# Shaping a nanobody interface against bacterial acylphosphatase

The starting design was a nanobody set against two helices and an adjoining loop of its target, a bacterial acylphosphatase.

Target sequence: MSSPKSHTSLLLRISGRVQGVGFRYTMRTIANQTGITGWVRNLPDGAVEALIQGDDAALAAMKAWCREGPAFARVDQVQETLRTGEAAHESFAIRG

Starting nanobody: EVQLVESGGGLVQAGGSLRLSCVASGIPLRRNVTAWYRQPPGNERDWVATIIGKRAFYADSVKGRFTVSRDNAKNTLYLQMNSLEPEDTATYYCWDFGYIIWGQGTLVTVSS

Backbone model:
Amino acid sequence: MSSPKSHTSLLLRISGRVQGVGFRYTMRTIANQTGITGWVRNLPDGAVEALIQGDDAALAAMKAWCREGPAFARVDQVQETLRTGEAAHESFAIRG
Amino acid sequence: EVQLVESGGGLVQAGGSLRLSCVASGIPLRRNVTAWYRQPPGNERDWVATIIGKRAFYADSVKGRFTVSRDNAKNTLYLQMNSLEPEDTATYYCWDFGYIIWGQGTLVTVSS
């Protein structure tokens, strides 16, 4: 079987002062440059939630950036959860 | 003050090489995501390369020819450009994803 390399799916919950600081827009740009697909959204409690799919190198790069965020963000915590059985996304979308 | 200053552009013949530098002031590049973009004459800015931690990502048009790197001691981002083609003619810009700022650009002209 000669399929493309399997992609891991991670659900990230990013807490802190992370909304209204360009987090979602910046994440989409980085995702497009690194080959990550999935989505990102603001949560009602002020956190940012993202599903990221890609190879290990791309996911590591995205996680590293998320710990810092844009300059005006204060990232308190990045929680990650492995997602199995997640359908492959074809792009990276902002969902709200 | 946060500032990015590009340098190293110039005139080079096709097949040649050039190394661009982007010196950052007021931001420590070691923890940031930074990138090179370029704007060919009369066209939009196009992404060239991004460095995140120890990993580099490249646009398809430059893979294998360009290498991005960072010298944390000098707070400087580099773009090594080899096997230059006339289509690489553009103003090259440094961009920082953390502070959301551009440099002023450095012009690269590749003659045939």

Nanobody residues Tyr37, Trp47 and Thr50 hydrogen-bonded to target Gln33. In the binding loops, CDR1 reached target Ile30, Trp65 and Glu68; CDR2 lay over target Thr34, Ala57, Ala58 and Ala61; and CDR3 met target Thr26, Thr29, Ile30 and Ala71. Numbering runs sequentially along each chain, following no antibody scheme.

All structures and binding changes came from a computer model's assessment of each variant, not from measurement. Each design was made from the best one so far, called the template. Mutated positions always belong to the nanobody.

## Design 1: p.Phe57Ile/p.Ile100Phe

Phe57 in CDR2 rested on target Thr34, Ala58 and Ala61, while Ile100 in CDR3 had no steady partner. With both replaced, the modelled interaction got weaker, and the template was kept. Phe100 reached target Gly22 and Pro70, but Ile57 held only target Thr34, and nanobody Phe97 lost target Ile30. Isoleucine may have been too small to span both helices.

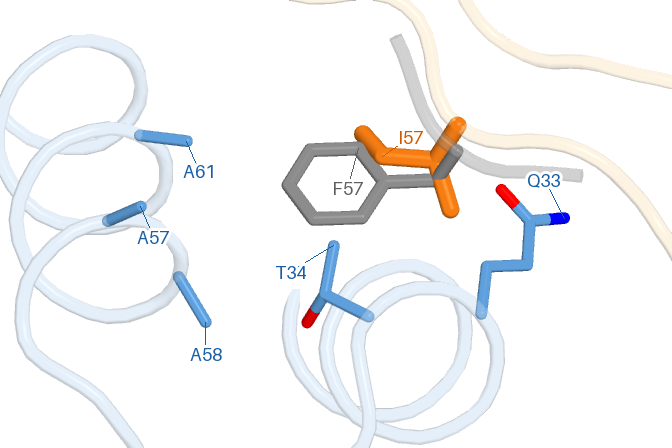
The p.Phe57Ile mutation, old side chain in gray and new in orange, with target Thr34, Ala58 and Ala61 in blue. Each close-up shows one of several predicted models, with close polar atoms joined by dashes; the discussion ignores those that don't recur across predictions.

## Design 2: p.Phe57Gln/p.Tyr99Ile

The same Phe57 ring became a polar glutamine, and CDR3 Tyr99, which lay against target Ala71, became isoleucine. The modelled interaction grew far weaker, and both mutations were dropped. No reliable pose emerged, although an amide plausibly suited the alanine-rich patch less than a ring did.

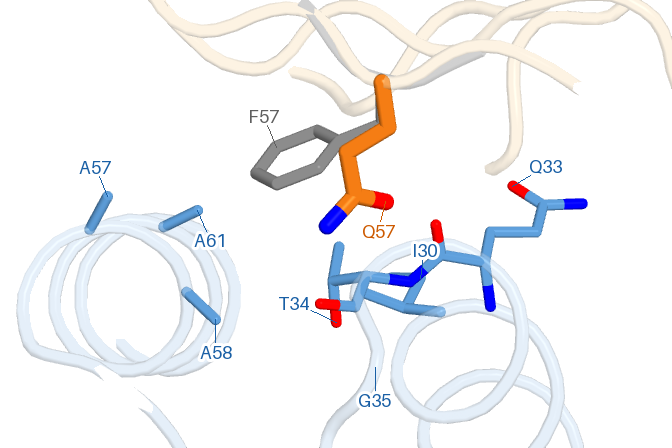
The p.Phe57Gln mutation, laid onto the template's pose, near target Thr34, Ala58 and Ala61.

## Design 3: p.Phe57Trp/p.Gly98Ile

Here the ring over target Thr34, Ala58 and Ala61 was enlarged, and CDR3 Gly98, whose backbone hydrogen-bonded to that of target Ala71, gained a side chain. The pair strengthened the modelled interaction and entered the template.

Trp57 kept the old contacts and added target Gln33, while Ile98 preserved the backbone bond and leaned on target Glu68. Nearby, nanobody Phe97 gained a backbone hydrogen bond to target Trp65, and Ile100 met target Pro70. Broader coverage, a less flexible CDR3 or both could have helped.

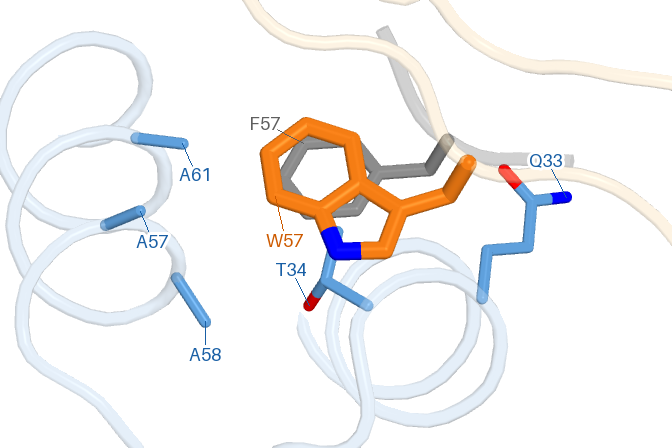
The p.Phe57Trp mutation with target Gln33, Thr34, Ala58 and Ala61.

## Design 4: p.Gly53Asn

Gly53 in CDR2 had no lasting contact with the target. Asparagine there made the modelled interaction stronger and was carried forward. It only grazed target Ala64, so the contacts did not explain the gain; replacing a flexible glycine may have steadied the loop.

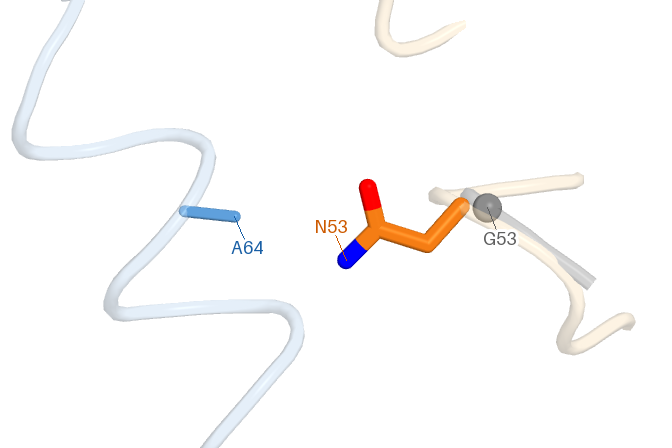
The p.Gly53Asn mutation beside target Ala64.

## Design 5: p.Ile100Met

Ile100, now against target Pro70, became the longer, unbranched methionine. The modelled interaction stayed about the same, so the template retained isoleucine. Met100 touched both Pro70 and Ala71 on the target loop, but the extra reach apparently added little.

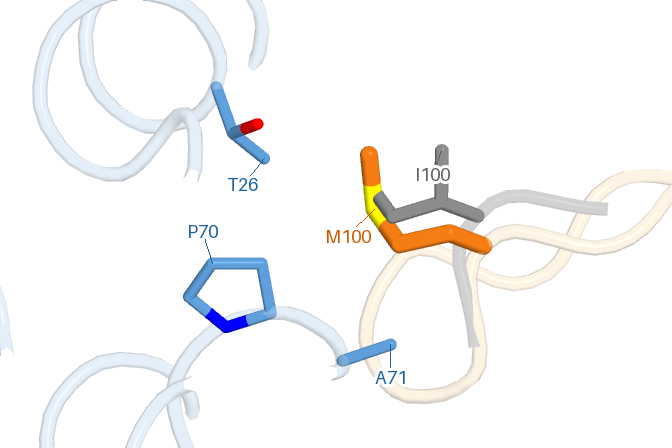
The p.Ile100Met mutation with target Thr26, Pro70 and Ala71.

## Design 6: p.Val33Ala/p.Tyr99Lys

Val33 in CDR1 sat against target Trp65, and Tyr99 by now only brushed target Ala71. A stronger modelled interaction followed, making this the new template. Ala33 and Lys99 made just glancing contact with the same respective partners, leaving the gain unexplained by contacts. Removing bulk may have let neighbouring residues settle.

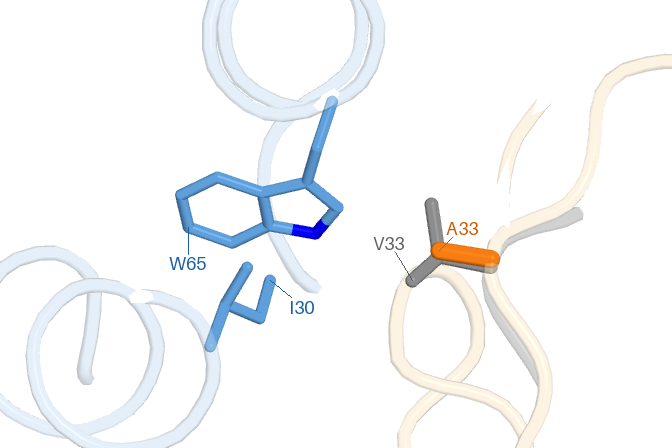
The p.Val33Ala mutation near target Ile30 and Trp65.

## Design 7: p.Ile52Tyr/p.Phe97Tyr

Tyrosines replaced CDR2 Ile52, which touched target Ala61, and CDR3 Phe97, which covered target Thr26, Thr29 and Ile30. The modelled interaction became much weaker, and neither was kept. The nanobody could not be placed with confidence. Crowding at position 52 or a buried hydroxyl at position 97 were possible causes.

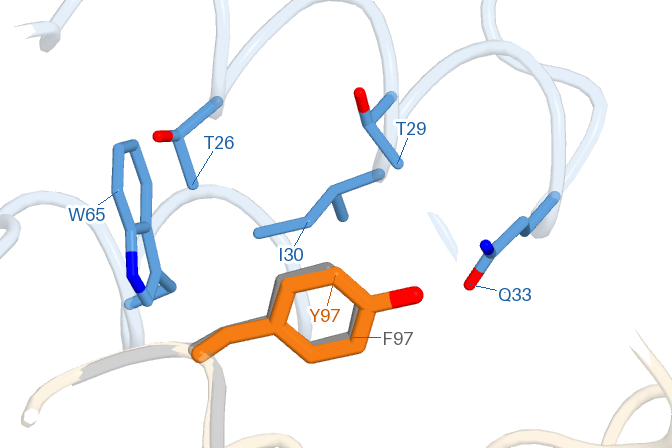
The p.Phe97Tyr mutation, laid onto the template's pose, with target Thr26, Thr29 and Ile30.

## Design 8: p.Pro28Ile

Pro28 in CDR1 made no steady target contact. Exchanging it for isoleucine left the modelled interaction essentially unchanged, and proline stayed. Ile28 found no partner either, as expected for a position outside the interface.

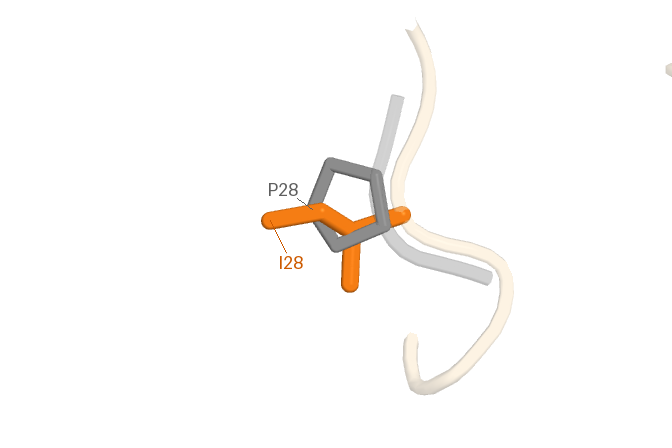
The p.Pro28Ile mutation, with no target residue near enough to draw.

## Design 9: p.Arg31Phe/p.Ile98Gly

Both old residues met target Glu68: Arg31 in CDR1 through a salt bridge, and Ile98 through packing. Their replacement weakened the modelled interaction, so the template stood. Phe31 lay against the glutamate but could not pair with its charge, and Gly98 retained only the backbone bond to target Ala71. Either loss could have mattered.

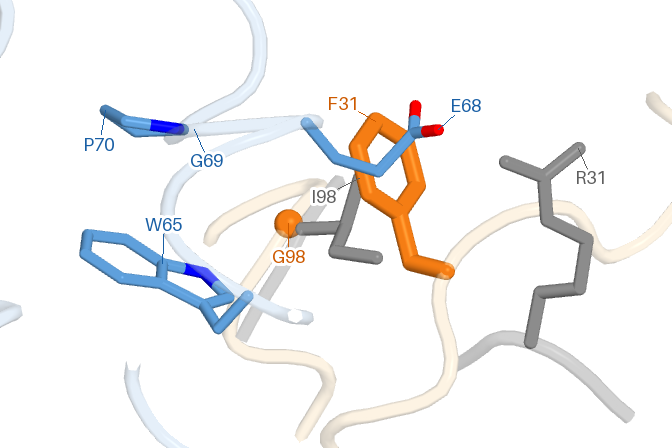
The p.Arg31Phe/p.Ile98Gly mutations with target Trp65, Glu68, Gly69 and Pro70.

## Design 10: p.Asn32Ser/p.Ile100Met

Asn32 in CDR1 lacked a stable target partner, whereas Ile100 by this stage touched target Pro70 and Ala71. The modelled interaction came out stronger, and both mutations joined the template.

Ser32 made no steady contact, Met100 kept the same partners, and nanobody Phe97 lost target Thr26, so the contacts offered no explanation. Methionine alone had been neutral in design 5, which hinted at an indirect role for serine, but the template had changed since then.

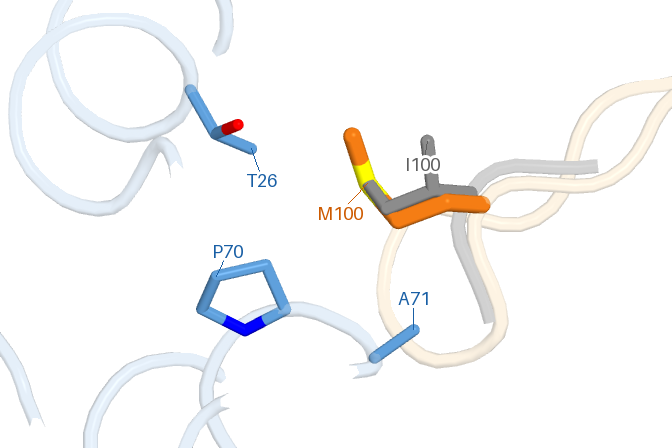
The p.Ile100Met mutation beside target Thr26, Pro70 and Ala71.

## Design 11: p.Ala33Met/p.Trp57Leu

Ala33 only skimmed target Trp65. Trp57 covered target Gln33, Thr34, Ala58 and Ala61, and now also hydrogen-bonded to that threonine's backbone. Changing both made the modelled interaction far weaker, and the design was set aside. No dependable pose was found. Leucine lacks the indole's breadth and its hydrogen-bond donor, and methionine may have crowded position 33.

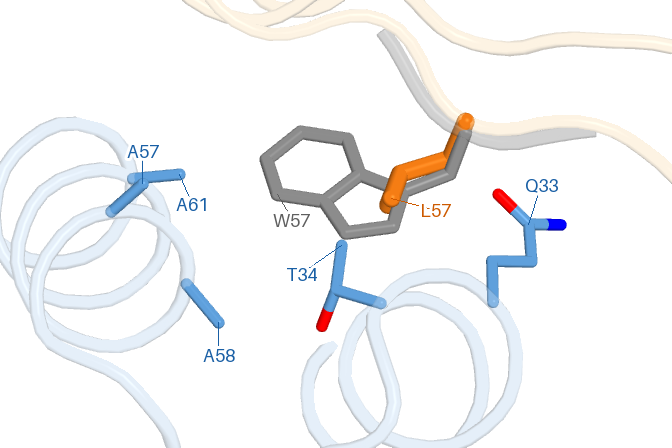
The p.Trp57Leu mutation, laid onto the template's pose, with target Gln33, Thr34, Ala58 and Ala61.

## Design 12: p.Thr50Val/p.Phe97Met

Thr50 in CDR2 hydrogen-bonded to target Gln33, while Phe97 rested on target Thr29 and Ile30 and bonded through its backbone to target Trp65. The result was a much weaker modelled interaction, leaving the template in place. The pose was too uncertain to read. Valine mimics threonine's shape without its hydroxyl, and methionine is hydrophobic without being flat, so either could have been an inadequate substitute.

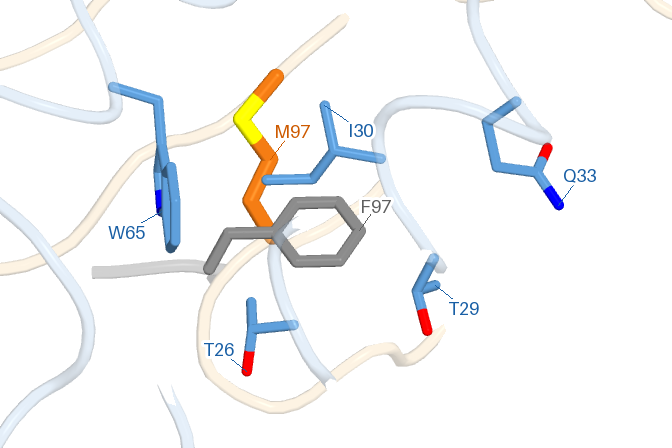
The p.Phe97Met mutation with target Thr29, Ile30, Gln33 and Trp65.

## Design 13: p.Arg55Leu/p.Trp57Leu

In CDR2, Arg55 formed a salt bridge with target Asp55 and lay on target Ala57, while Trp57 spanned the two helices. With leucine at both positions, the modelled interaction weakened sharply, and neither mutation was adopted. Leu55 kept target Ala57 but lost the salt bridge, and Leu57 reached only target Thr34. As in design 1, an aliphatic residue at position 57 seemed unable to cover the patch, though the lost charge may have contributed.

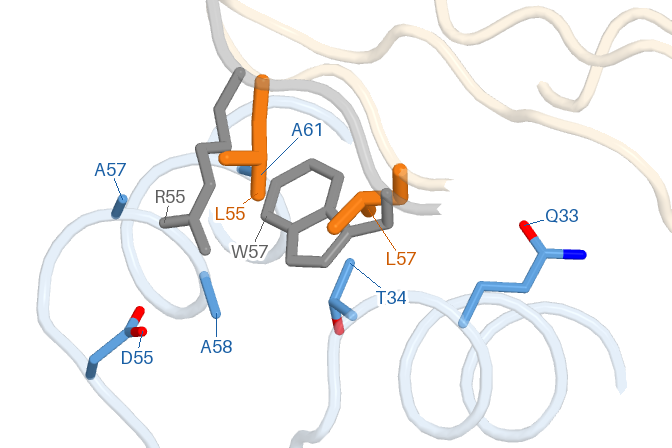
The p.Arg55Leu/p.Trp57Leu mutations with target Thr34, Asp55, Ala57, Ala58 and Ala61.

## Design 14: p.Thr50Ser/p.Phe97Ser

Serines replaced Thr50, the partner of target Gln33, and Phe97, the ring over target Thr29 and Ile30. The modelled interaction was far weaker, and the template remained.

Ser50 still bonded to target Gln33 and Ser97 bonded to target Trp65, but the ring's packing vanished. Contacts shifted elsewhere too: among other changes, nanobody Trp47 lost its bond to target Gln33, while Arg31 regained a salt bridge to target Glu68 that had lapsed in the template. Removing the ring probably left a gap that such adjustments could not offset.

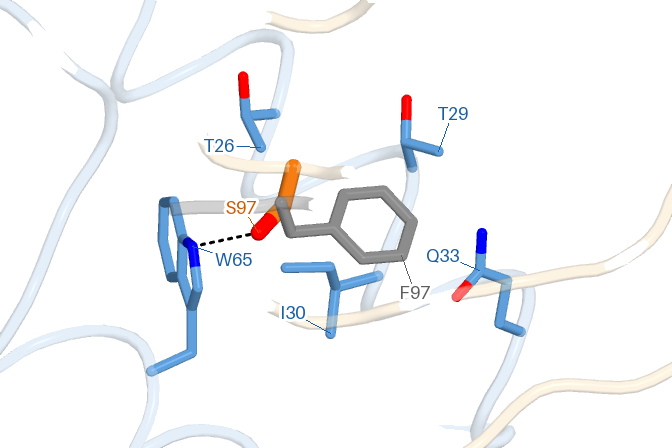
The p.Phe97Ser mutation with target Thr29, Ile30, Gln33 and Trp65.

## Design 15: p.Phe97Trp/p.Ile98Asp

This design enlarged the ring on target Thr29 and Ile30 and put an acid where Ile98 met target Glu68. The modelled interaction got much weaker, and the pair was discarded. Yet the old contacts survived, Trp97 added target Thr26, and Asp98 hydrogen-bonded to target Trp65. Repulsion between aspartate and the target glutamate may have outweighed those additions, or the larger ring may have fitted poorly.

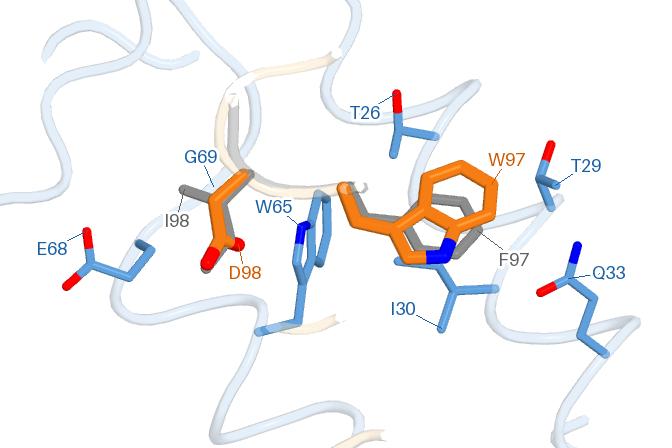
The p.Phe97Trp/p.Ile98Asp mutations with target Thr26, Thr29, Ile30, Trp65 and Glu68.

## Design 16: p.Phe97Gly/p.Ile98Pro

Besides their side-chain packing, Phe97 and Ile98 made backbone hydrogen bonds to target Trp65 and Ala71, respectively. Glycine and proline gave a far weaker modelled interaction and were not retained. No trustworthy pose resulted. Glycine removed the ring, while proline, which restricts the backbone and has no amide hydrogen, may have disrupted the pairing with the target loop.

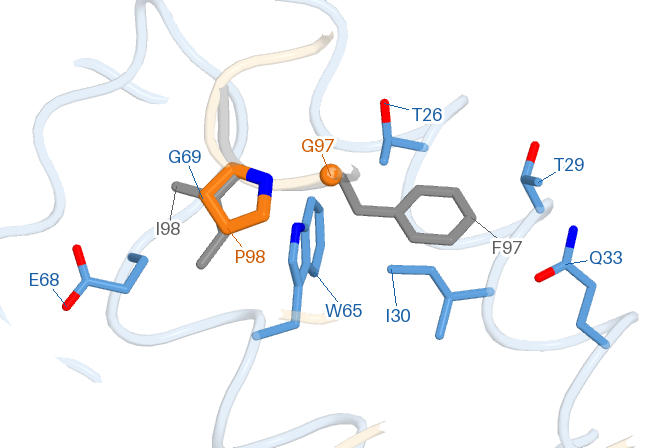
The p.Phe97Gly/p.Ile98Pro mutations, laid onto the template's pose, with target Thr29, Ile30, Trp65 and Glu68.

## Design 17: p.Ile98Gly/p.Met100Ile

Ile98, against target Glu68, and Met100, against target Pro70 and Ala71, returned to their starting identities. This greatly weakened the modelled interaction, and the template was unchanged. Gly98 kept its backbone bond but lost target Glu68, and Ile100 held only target Pro70, although Phe97 recovered target Thr26. Together with designs 3 and 9, this suggested that isoleucine at position 98 was useful, without isolating its effect.

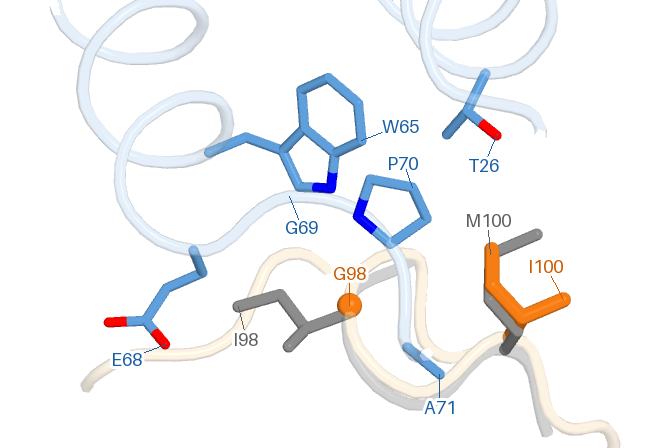
The p.Ile98Gly/p.Met100Ile mutations with target Glu68, Pro70 and Ala71.

## Design 18: p.Asn53Ser/p.Arg55Lys

Asn53 lightly touched target Ala60, Ala61 and Ala64, and Arg55 engaged target Asp55 and Ala57. The modelled interaction hardly moved, so the template was kept. Ser53 grazed target Ala64, and Lys55 stayed on target Ala57 without the salt bridge. That bridge therefore seemed dispensable, unless serine compensated for its loss.

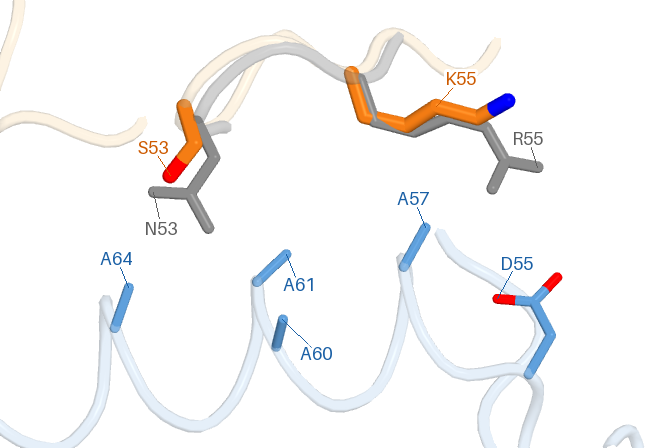
The p.Asn53Ser/p.Arg55Lys mutations with target Asp55, Ala57, Ala60, Ala61 and Ala64.

## What the predictions favored

Design 10 was the best overall, with a confidently predicted interface and a far stronger modelled interaction than the start. It carried p.Asn32Ser/p.Val33Ala/p.Gly53Asn/p.Phe57Trp/p.Gly98Ile/p.Tyr99Lys/p.Ile100Met.

Final nanobody: EVQLVESGGGLVQAGGSLRLSCVASGIPLRRSATAWYRQPPGNERDWVATIINKRAWYADSVKGRFTVSRDNAKNTLYLQMNSLEPEDTATYYCWDFIKMIWGQGTLVTVSS

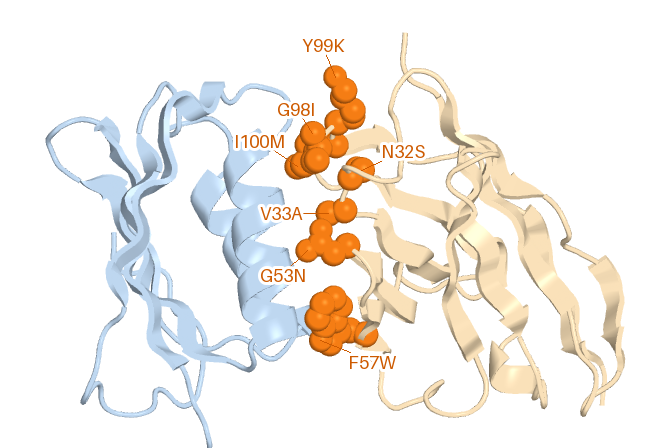
The whole final complex, with the target pale blue, the nanobody pale orange and side chains that differ from the start as orange spheres.

The predictions favored two aromatic anchors on the nanobody: tryptophan at position 57, spanning the target's helices, and phenylalanine at 97, over target Thr29 and Ile30. Beside the latter, they favored hydrophobic isoleucine at 98, packed against target Glu68 with its backbone paired to target Ala71. These positions were only ever mutated alongside others, so their roles were inferred from recurring patterns.

Nanobody Tyr37, Trp47 and Thr50 supplied hydrogen bonds around target Gln33, while Ile52, Arg55 and Met100 of the nanobody added packing. Asparagine was preferred to glycine at 53, and small residues at 32 and 33 and lysine at 99 accompanied gains that contacts did not explain.

The predictions disfavored designs with an aliphatic residue or glutamine at 57, any tested replacement for Phe97, or glycine, proline or aspartate at 98. Extra contacts alone did not ensure stronger predicted binding, notably when they came with a negative charge beside target Glu68.